Design review: a nanobody against an anti-sigma factor antagonist

The target is an anti-sigma factor antagonist from Pseudomonadota, a protein that helps control transcription by binding an anti-sigma factor; the chain shown may be one domain of it. The site under review is a leucine-lined helix face, bordered by a second helix and nearby loops. The structures are models, and every verdict on binding comes from a computed judgment of the interface, not from an experiment.

Target sequence: MSVSIHTQTQGQIAKIKLKGRFNFSAHREFRDAYTSALTDAQVKSFEIDMQDVDYIDSSALGMLLLLKERADAERKEIQIVRCSPVVLDVFKVANFKNLFKIS
Starting nanobody sequence: QVQLQESGGGLVQAGGSLRLSCAASGSISSALQVGWYRQAPGKLRELVAAIYIGGIIFYADSVKGRFTISRDNAKNTVYLQMNSLKAEDTAVYYCNAFYDYNGRVRGYWGQGTQVTVSS

Numbering is sequential along each chain, not an antibody scheme. On the target, the main helix runs through S58, S59, L61, G62, L65, L66, K68, E69 and D72. Beside it lie V90, V93 and A94 of a second helix, and loop residues D57, N95, N98 and L99. The middle of the site is greasy, while E69 and D72 bring negative charge to one end. The starting nanobody had no placement on the target that the model could trust, so its contacts cannot be described.

Step 1. The first replacement was F98->Y in CDR3, and predicted binding was weaker. The incumbent stayed as it was. The edit adds a hydroxyl to an aromatic ring, but neither version had a reliable modelled placement, so the contacts give no reason for the drop.

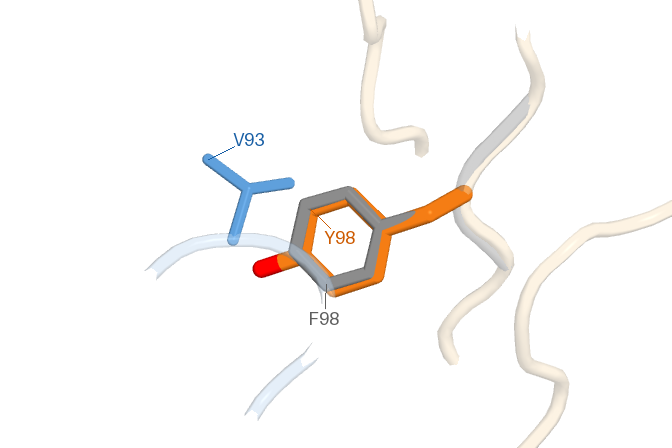
Close-up of F98->Y, old side chain gray, new one orange and target residue V93 blue, with the old binder laid onto the new pose. Only one of the repeated predictions is pictured each time, with dashes for its possible hydrogen bonds; some don't hold up in repeat predictions, and the text doesn't count them.

Step 2. G107->S, also in CDR3, was predicted to boost binding, and it became the incumbent. S107 was modelled with two hydrogen bonds to the target's E69, one from its backbone and one from its side chain. Glycine has no side chain to offer, so the added hydroxyl probably helped at this acidic spot.

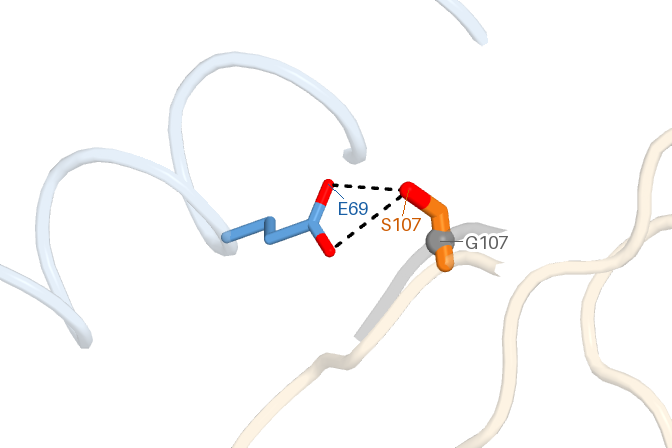
Close-up of G107->S beside target residue E69.

Step 3. With R106->K, predicted binding was about the same, and the incumbent was kept. R106 only grazed the target's E69, and so did K106. Both side chains are long and positively charged, which likely explains why the exchange made no difference.

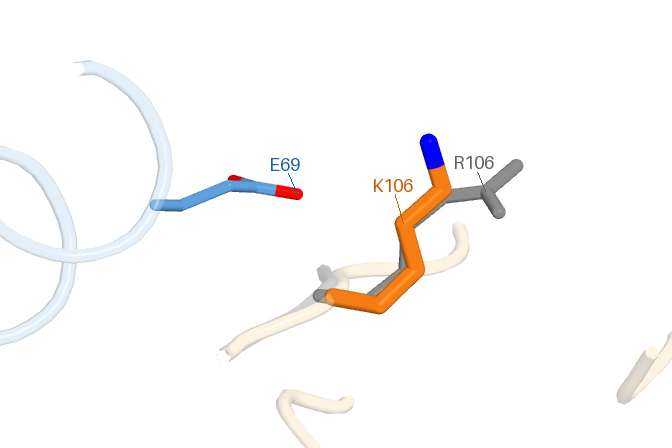
Close-up of R106->K beside target residue E69.

Step 4. F98->W was expected to hurt binding, and the incumbent stayed. F98 now had a modelled place, resting against the target's L65, whereas W98 had no dependable one. Tryptophan is also aromatic but larger, so bulk may have been the problem.

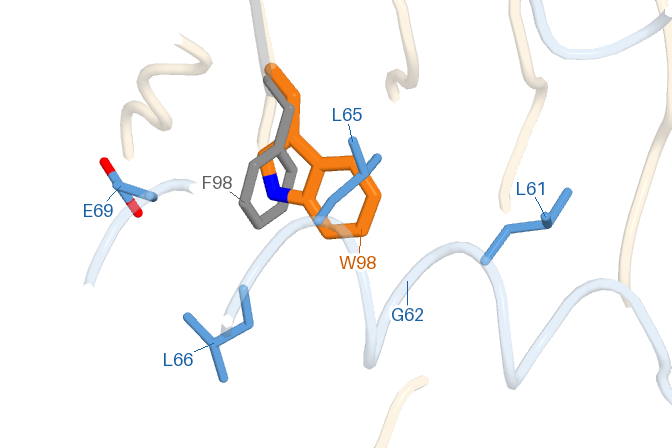
Close-up of F98->W near target residues L61, G62, L65, L66 and E69, with the variant laid onto the earlier design's pose.

Step 5. Y52->T/G103->R/S107->P, one replacement in CDR2 and two in CDR3, was predicted to diminish binding by a large margin, so it was dropped. In the incumbent, Y52 hydrogen-bonded to the backbone of the target's S58 and covered S58, L61 and L65; the backbone of G103 bonded to K68; and S107 held E69. The variant had no reliable placement. Proline has no hydroxyl, so the side-chain bond to E69 could not have been remade, but the three effects cannot be separated.

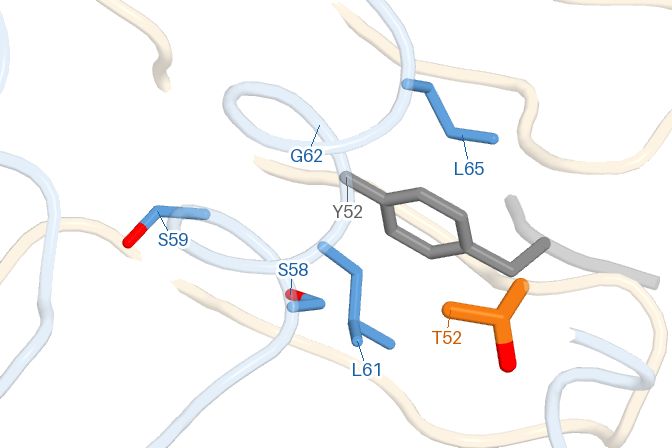
Close-up of Y52->T near target residues S58, S59, L61, G62 and L65.

Step 6. L32->F/R106->H, in CDR1 and CDR3, left predicted binding much weaker, and the incumbent stood. L32 had nestled against the target's L65 and L99, while R106 lay at the fringe near E69. Neither new residue had a trustworthy position. Phenylalanine is greasy like leucine but bulkier, which may have mattered; the pairing leaves the share of each edit unknown.

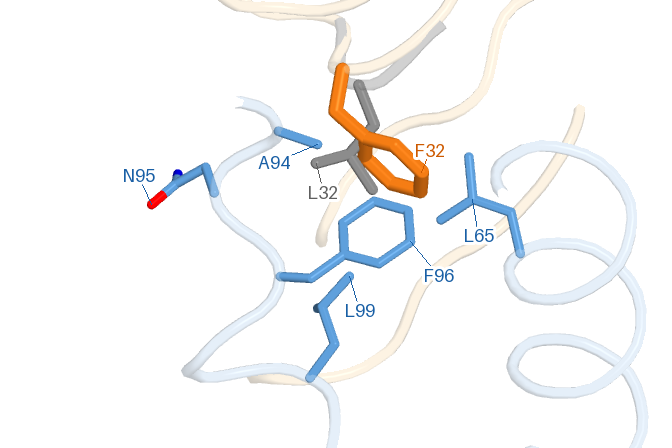
Close-up of L32->F near target residues L65, A94, N95, F96 and L99, with the variant laid onto the earlier design's pose.

Step 7. Y52->D in CDR2, made alone, was predicted to boost binding greatly, and it became the incumbent. On its own contacts this is surprising: Y52's hydrogen bond and its packing on S58, L61 and L65 gave way to light touches on S58, L61 and A94. Gains appeared elsewhere, with Q33 bonding to the backbone of S58, L47 meeting S59 and V105 meeting L65. The smaller side chain may have let these neighbors settle closer.

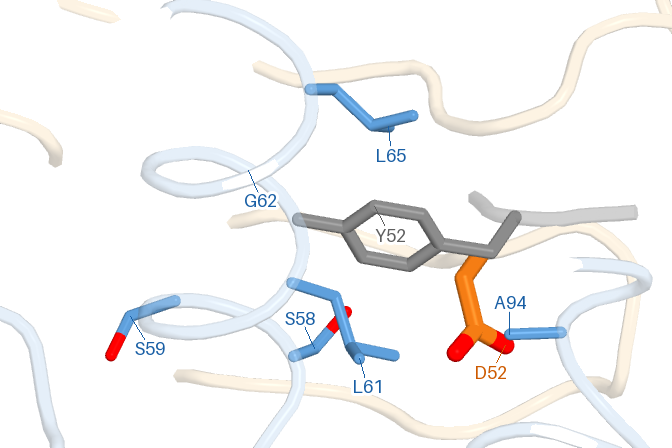
Close-up of Y52->D near target residues S58, S59, L61, G62, L65 and A94.

Step 8. Tyrosine replaced phenylalanine twice in F58->Y/F98->Y, in CDR2 and CDR3; predicted binding was stronger, and the pair was carried forward. Y58 covered the target's S58 as well as S59, where F58 had covered S59 alone. Y98 kept L65 but lost contact with L66. A ring with a polar hydroxyl may suit the serines better than a bare one, though the gain belongs to the pair. F98->Y alone had fared worse in the starting design.

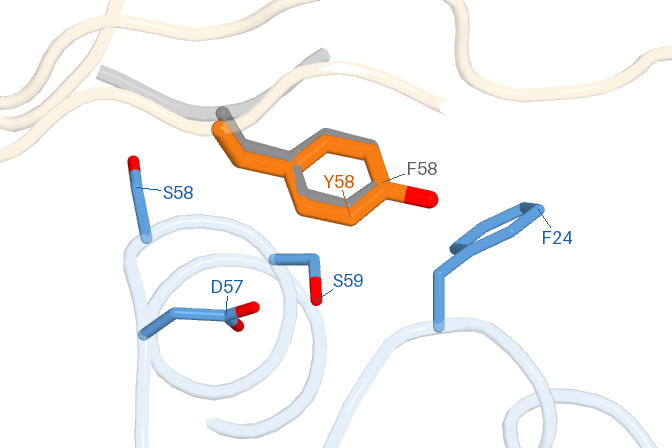
Close-up of F58->Y near target residues F24, D57, S58 and S59.

Step 9. I56->T/D100->E/S107->T touched CDR2 once and CDR3 twice, and was expected to hurt binding badly; the incumbent remained. I56 had filled a patch formed by the target's D57, S58, V90 and V93, D100 had leaned on L99, and S107 had held E69. None of the new residues had a reliable place. Threonine is smaller and more polar than isoleucine, a likely poor match for the two valines, but the blame cannot be divided.

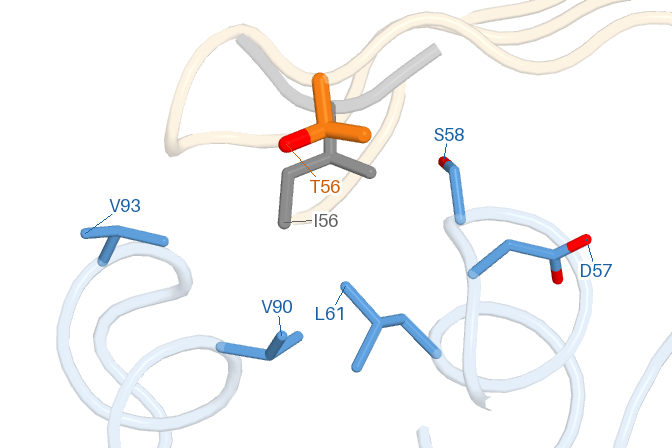
Close-up of I56->T near target residues D57, S58, L61, V90 and V93, with the variant laid onto the earlier design's pose.

Step 10. Y98->Q, a single replacement in CDR3, was predicted to diminish binding sharply, and it was not kept. Y98 lay against the target's L65; Q98 had no dependable position. Glutamine is polar and has no ring, so it was probably a poor partner for leucine.

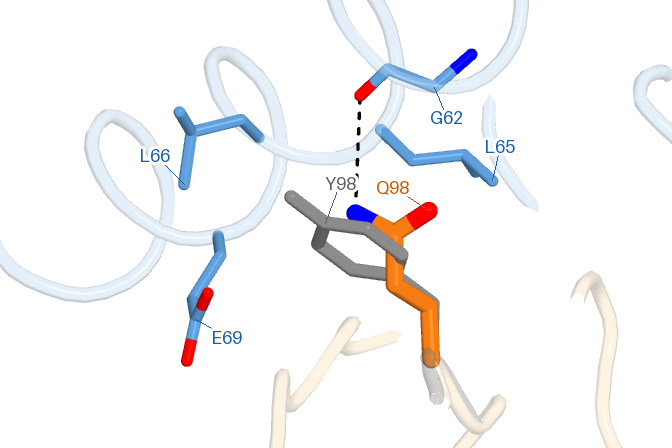
Close-up of Y98->Q near target residues G62, L65, L66 and E69.

Step 11. For Y98->G/D100->P/R106->Q, all in CDR3, predicted binding was far weaker, leaving the incumbent in place. The incumbent had Y98 on L65, D100 on L99 and R106 at the edge of E69, and no trustworthy placement replaced them. Glycine has no side chain with which to cover L65, which may be part of the reason, but the trial does not isolate it.

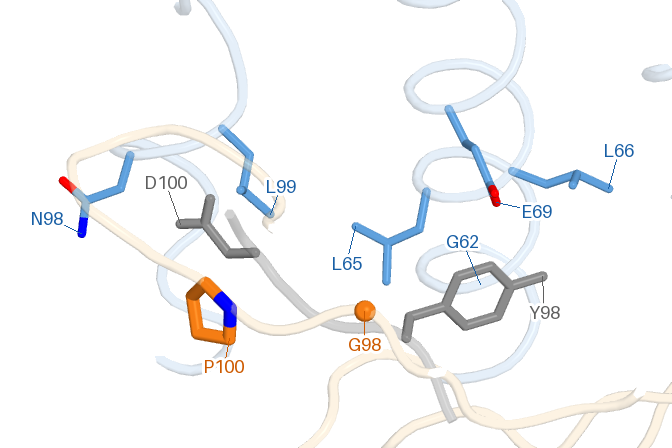
Close-up of Y98->G and D100->P near target residues G62, L65, L66, E69, N98 and L99.

Step 12. Y58->H/R104->N, in CDR2 and CDR3, was expected to hurt binding severely, and the incumbent held. H58 kept S58 and S59 and even added a hydrogen bond to the target's D57. N104 still touched D72 but lost R104's side-chain bond to that residue's backbone, although it also removed a positive charge from near the target's R75. I53 let go of N95, and I56 of S58. The shorter, uncharged asparagine may have anchored this end less well; which edit cost more is unknown.

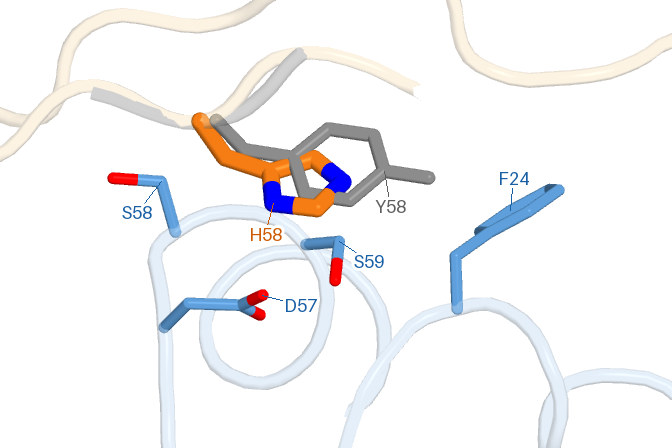
Close-up of Y58->H near target residues F24, D57, S58 and S59.

Step 13. Y58->R was predicted to diminish binding by a wide margin, and the incumbent was retained. The target's D57 is close by, so a positive charge might look attractive here, yet R58 had no reliable modelled position. Arginine lacks the aromatic ring that covered S58 and S59, and that loss may have outweighed any attraction.

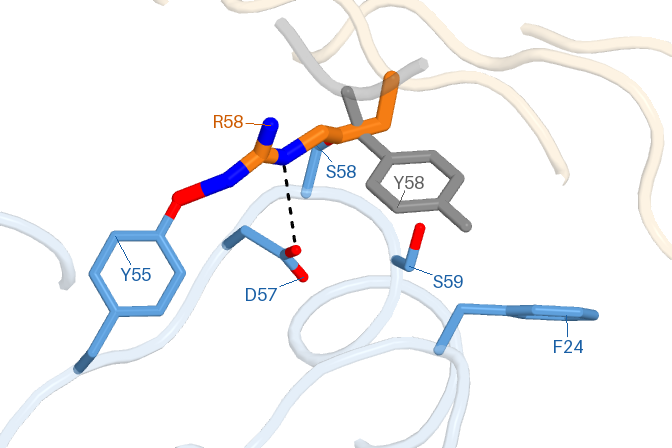
Close-up of Y58->R near target residues F24, Y55, D57, S58 and S59.

Step 14. R106->D in CDR3 made predicted binding much weaker and went no further. R106 had only skimmed the target's E69, so little direct contact was at stake. The edit, however, puts a negative charge near a negative residue, and repulsion is the likely reason.

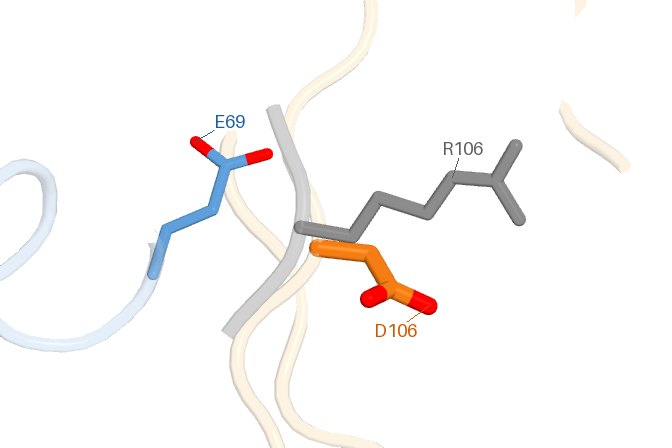
Close-up of R106->D beside target residue E69.

Step 15. I51->R/I56->M/G103->H, two replacements in CDR2 and one in CDR3, was predicted to boost binding and became the incumbent. R51, like I51, just brushed S58. M56 kept D57, S58 and V90 but exchanged V93 for L61. H103 kept the backbone bond to K68, while its side chain bonded to the backbone of N98 and covered that residue. I53 lost N95. The new contacts of H103 are the clearest gain and may have helped, but no trial isolates them.

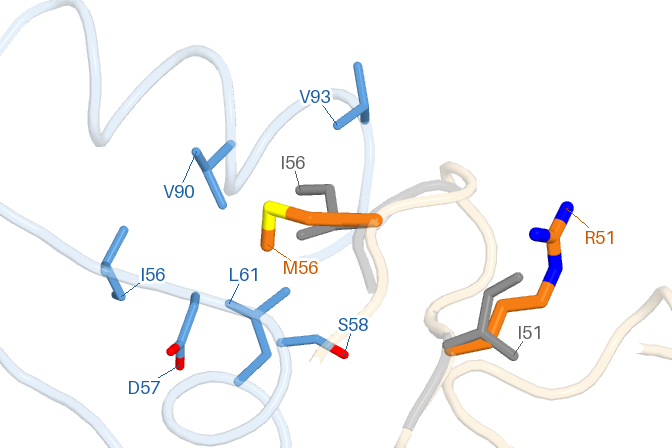
Close-up of I56->M and I51->R near target residues I56, D57, S58, L61, V90 and V93.

Step 16. Y58->N was expected to hurt, and the incumbent stayed. N58 gained hydrogen bonds, from its side chain to D57 and from its backbone to S58, but no longer covered S59. Q33 lost a bond to S58, and M56 lost V90. The small polar side chain probably could not replace the surface of the tyrosine ring, even with added bonds.

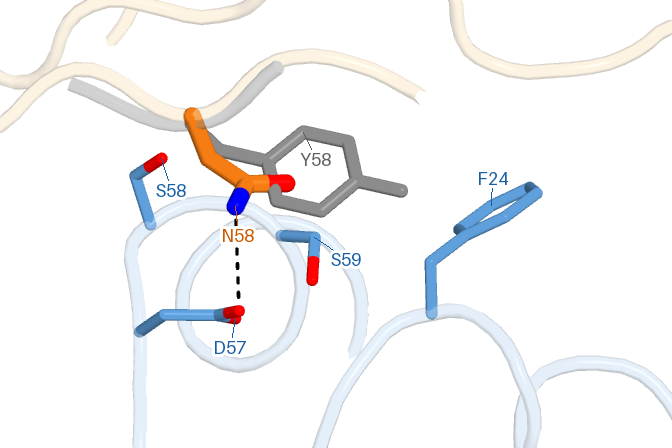
Close-up of Y58->N near target residues F24, D57, S58 and S59.

Step 17. R51->I/M56->L/Y58->F, all in CDR2, brought a large predicted loss of binding, and the incumbent was kept. I51 had no steady contact. L56 kept D57 and S58 and gained a backbone bond to S58, but lost L61 and V90. F58 touched F24 and S59 rather than S58 and S59, and Q33 lost a bond to S58. Leucine is less extended than methionine, which may explain its shorter reach; the separate costs are unresolved.

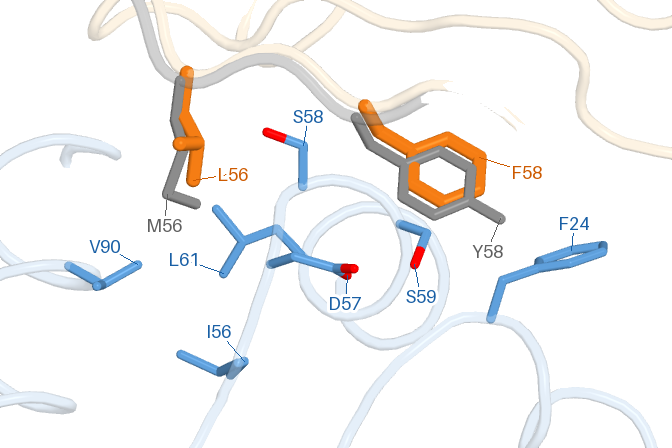
Close-up of M56->L and Y58->F near target residues F24, I56, D57, S58, S59, L61 and V90.

Step 18. Y98->M in CDR3 was predicted to diminish binding, so the incumbent stood. M98 kept L65 but lost L66. Nearby, D52 and the backbone of M56 gained bonds to S58, while Q33 lost one and Y58 drew away from S58. Methionine is greasy but not aromatic, which suggests that grease alone was not enough here.

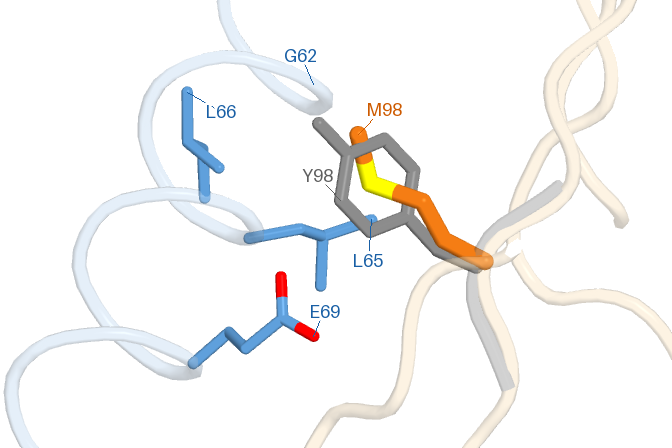
Close-up of Y98->M near target residues G62, L65, L66 and E69.

The best design overall was the incumbent set at step 15, carrying D52, Y58, Y98 and S107 together with R51, M56 and H103. It was predicted to bind far better than the starting nanobody, and its modelled placement was a confident one.

Final nanobody sequence: QVQLQESGGGLVQAGGSLRLSCAASGSISSALQVGWYRQAPGKLRELVAARDIGGMIYYADSVKGRFTISRDNAKNTVYLQMNSLKAEDTAVYYCNAYYDYNHRVRSYWGQGTQVTVSS

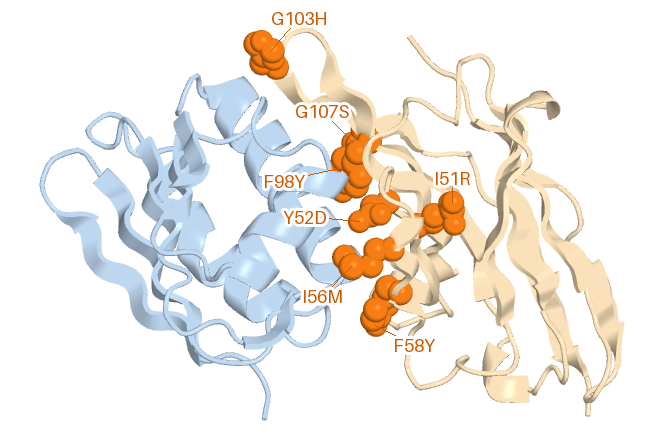
The whole final complex, target pale blue and binder pale orange, with side chains that differ from the start shown as orange spheres.

What this target wants, as far as the predictions go, is a greasy and aromatic center with polar anchors at its edge. At binder position 98, they favor an aromatic ring of moderate size against L65 and L66: tryptophan, glutamine and methionine each did worse alone. Whether tyrosine beats phenylalanine there is less certain, since the evidence depends on the background. Position 58 favors tyrosine over S58 and S59; arginine and asparagine lost alone, while histidine and phenylalanine lost only in company.

Position 107 favors serine beside E69, a gain seen in isolation; proline and threonine failed only within groups. At 106, a positive side chain is the safer choice: lysine matched arginine, and aspartate was costly. Position 52 favors aspartate over tyrosine, for reasons the contacts only partly show.

Other preferences are tentative because edits came together. Position 56 appears to want a sizeable greasy side chain near V90, with isoleucine or methionine preferred to threonine or leucine. L32 and D100 near L99, H103 at N98 and R104 at D72 also look worth keeping. Q33, L47 and V105 contribute contacts but were never varied. The predictions advise against placing an acid at 106, near E69, or trading the rings at 58 and 98 for polar or flexible side chains, even when a new hydrogen bond seems to be on offer.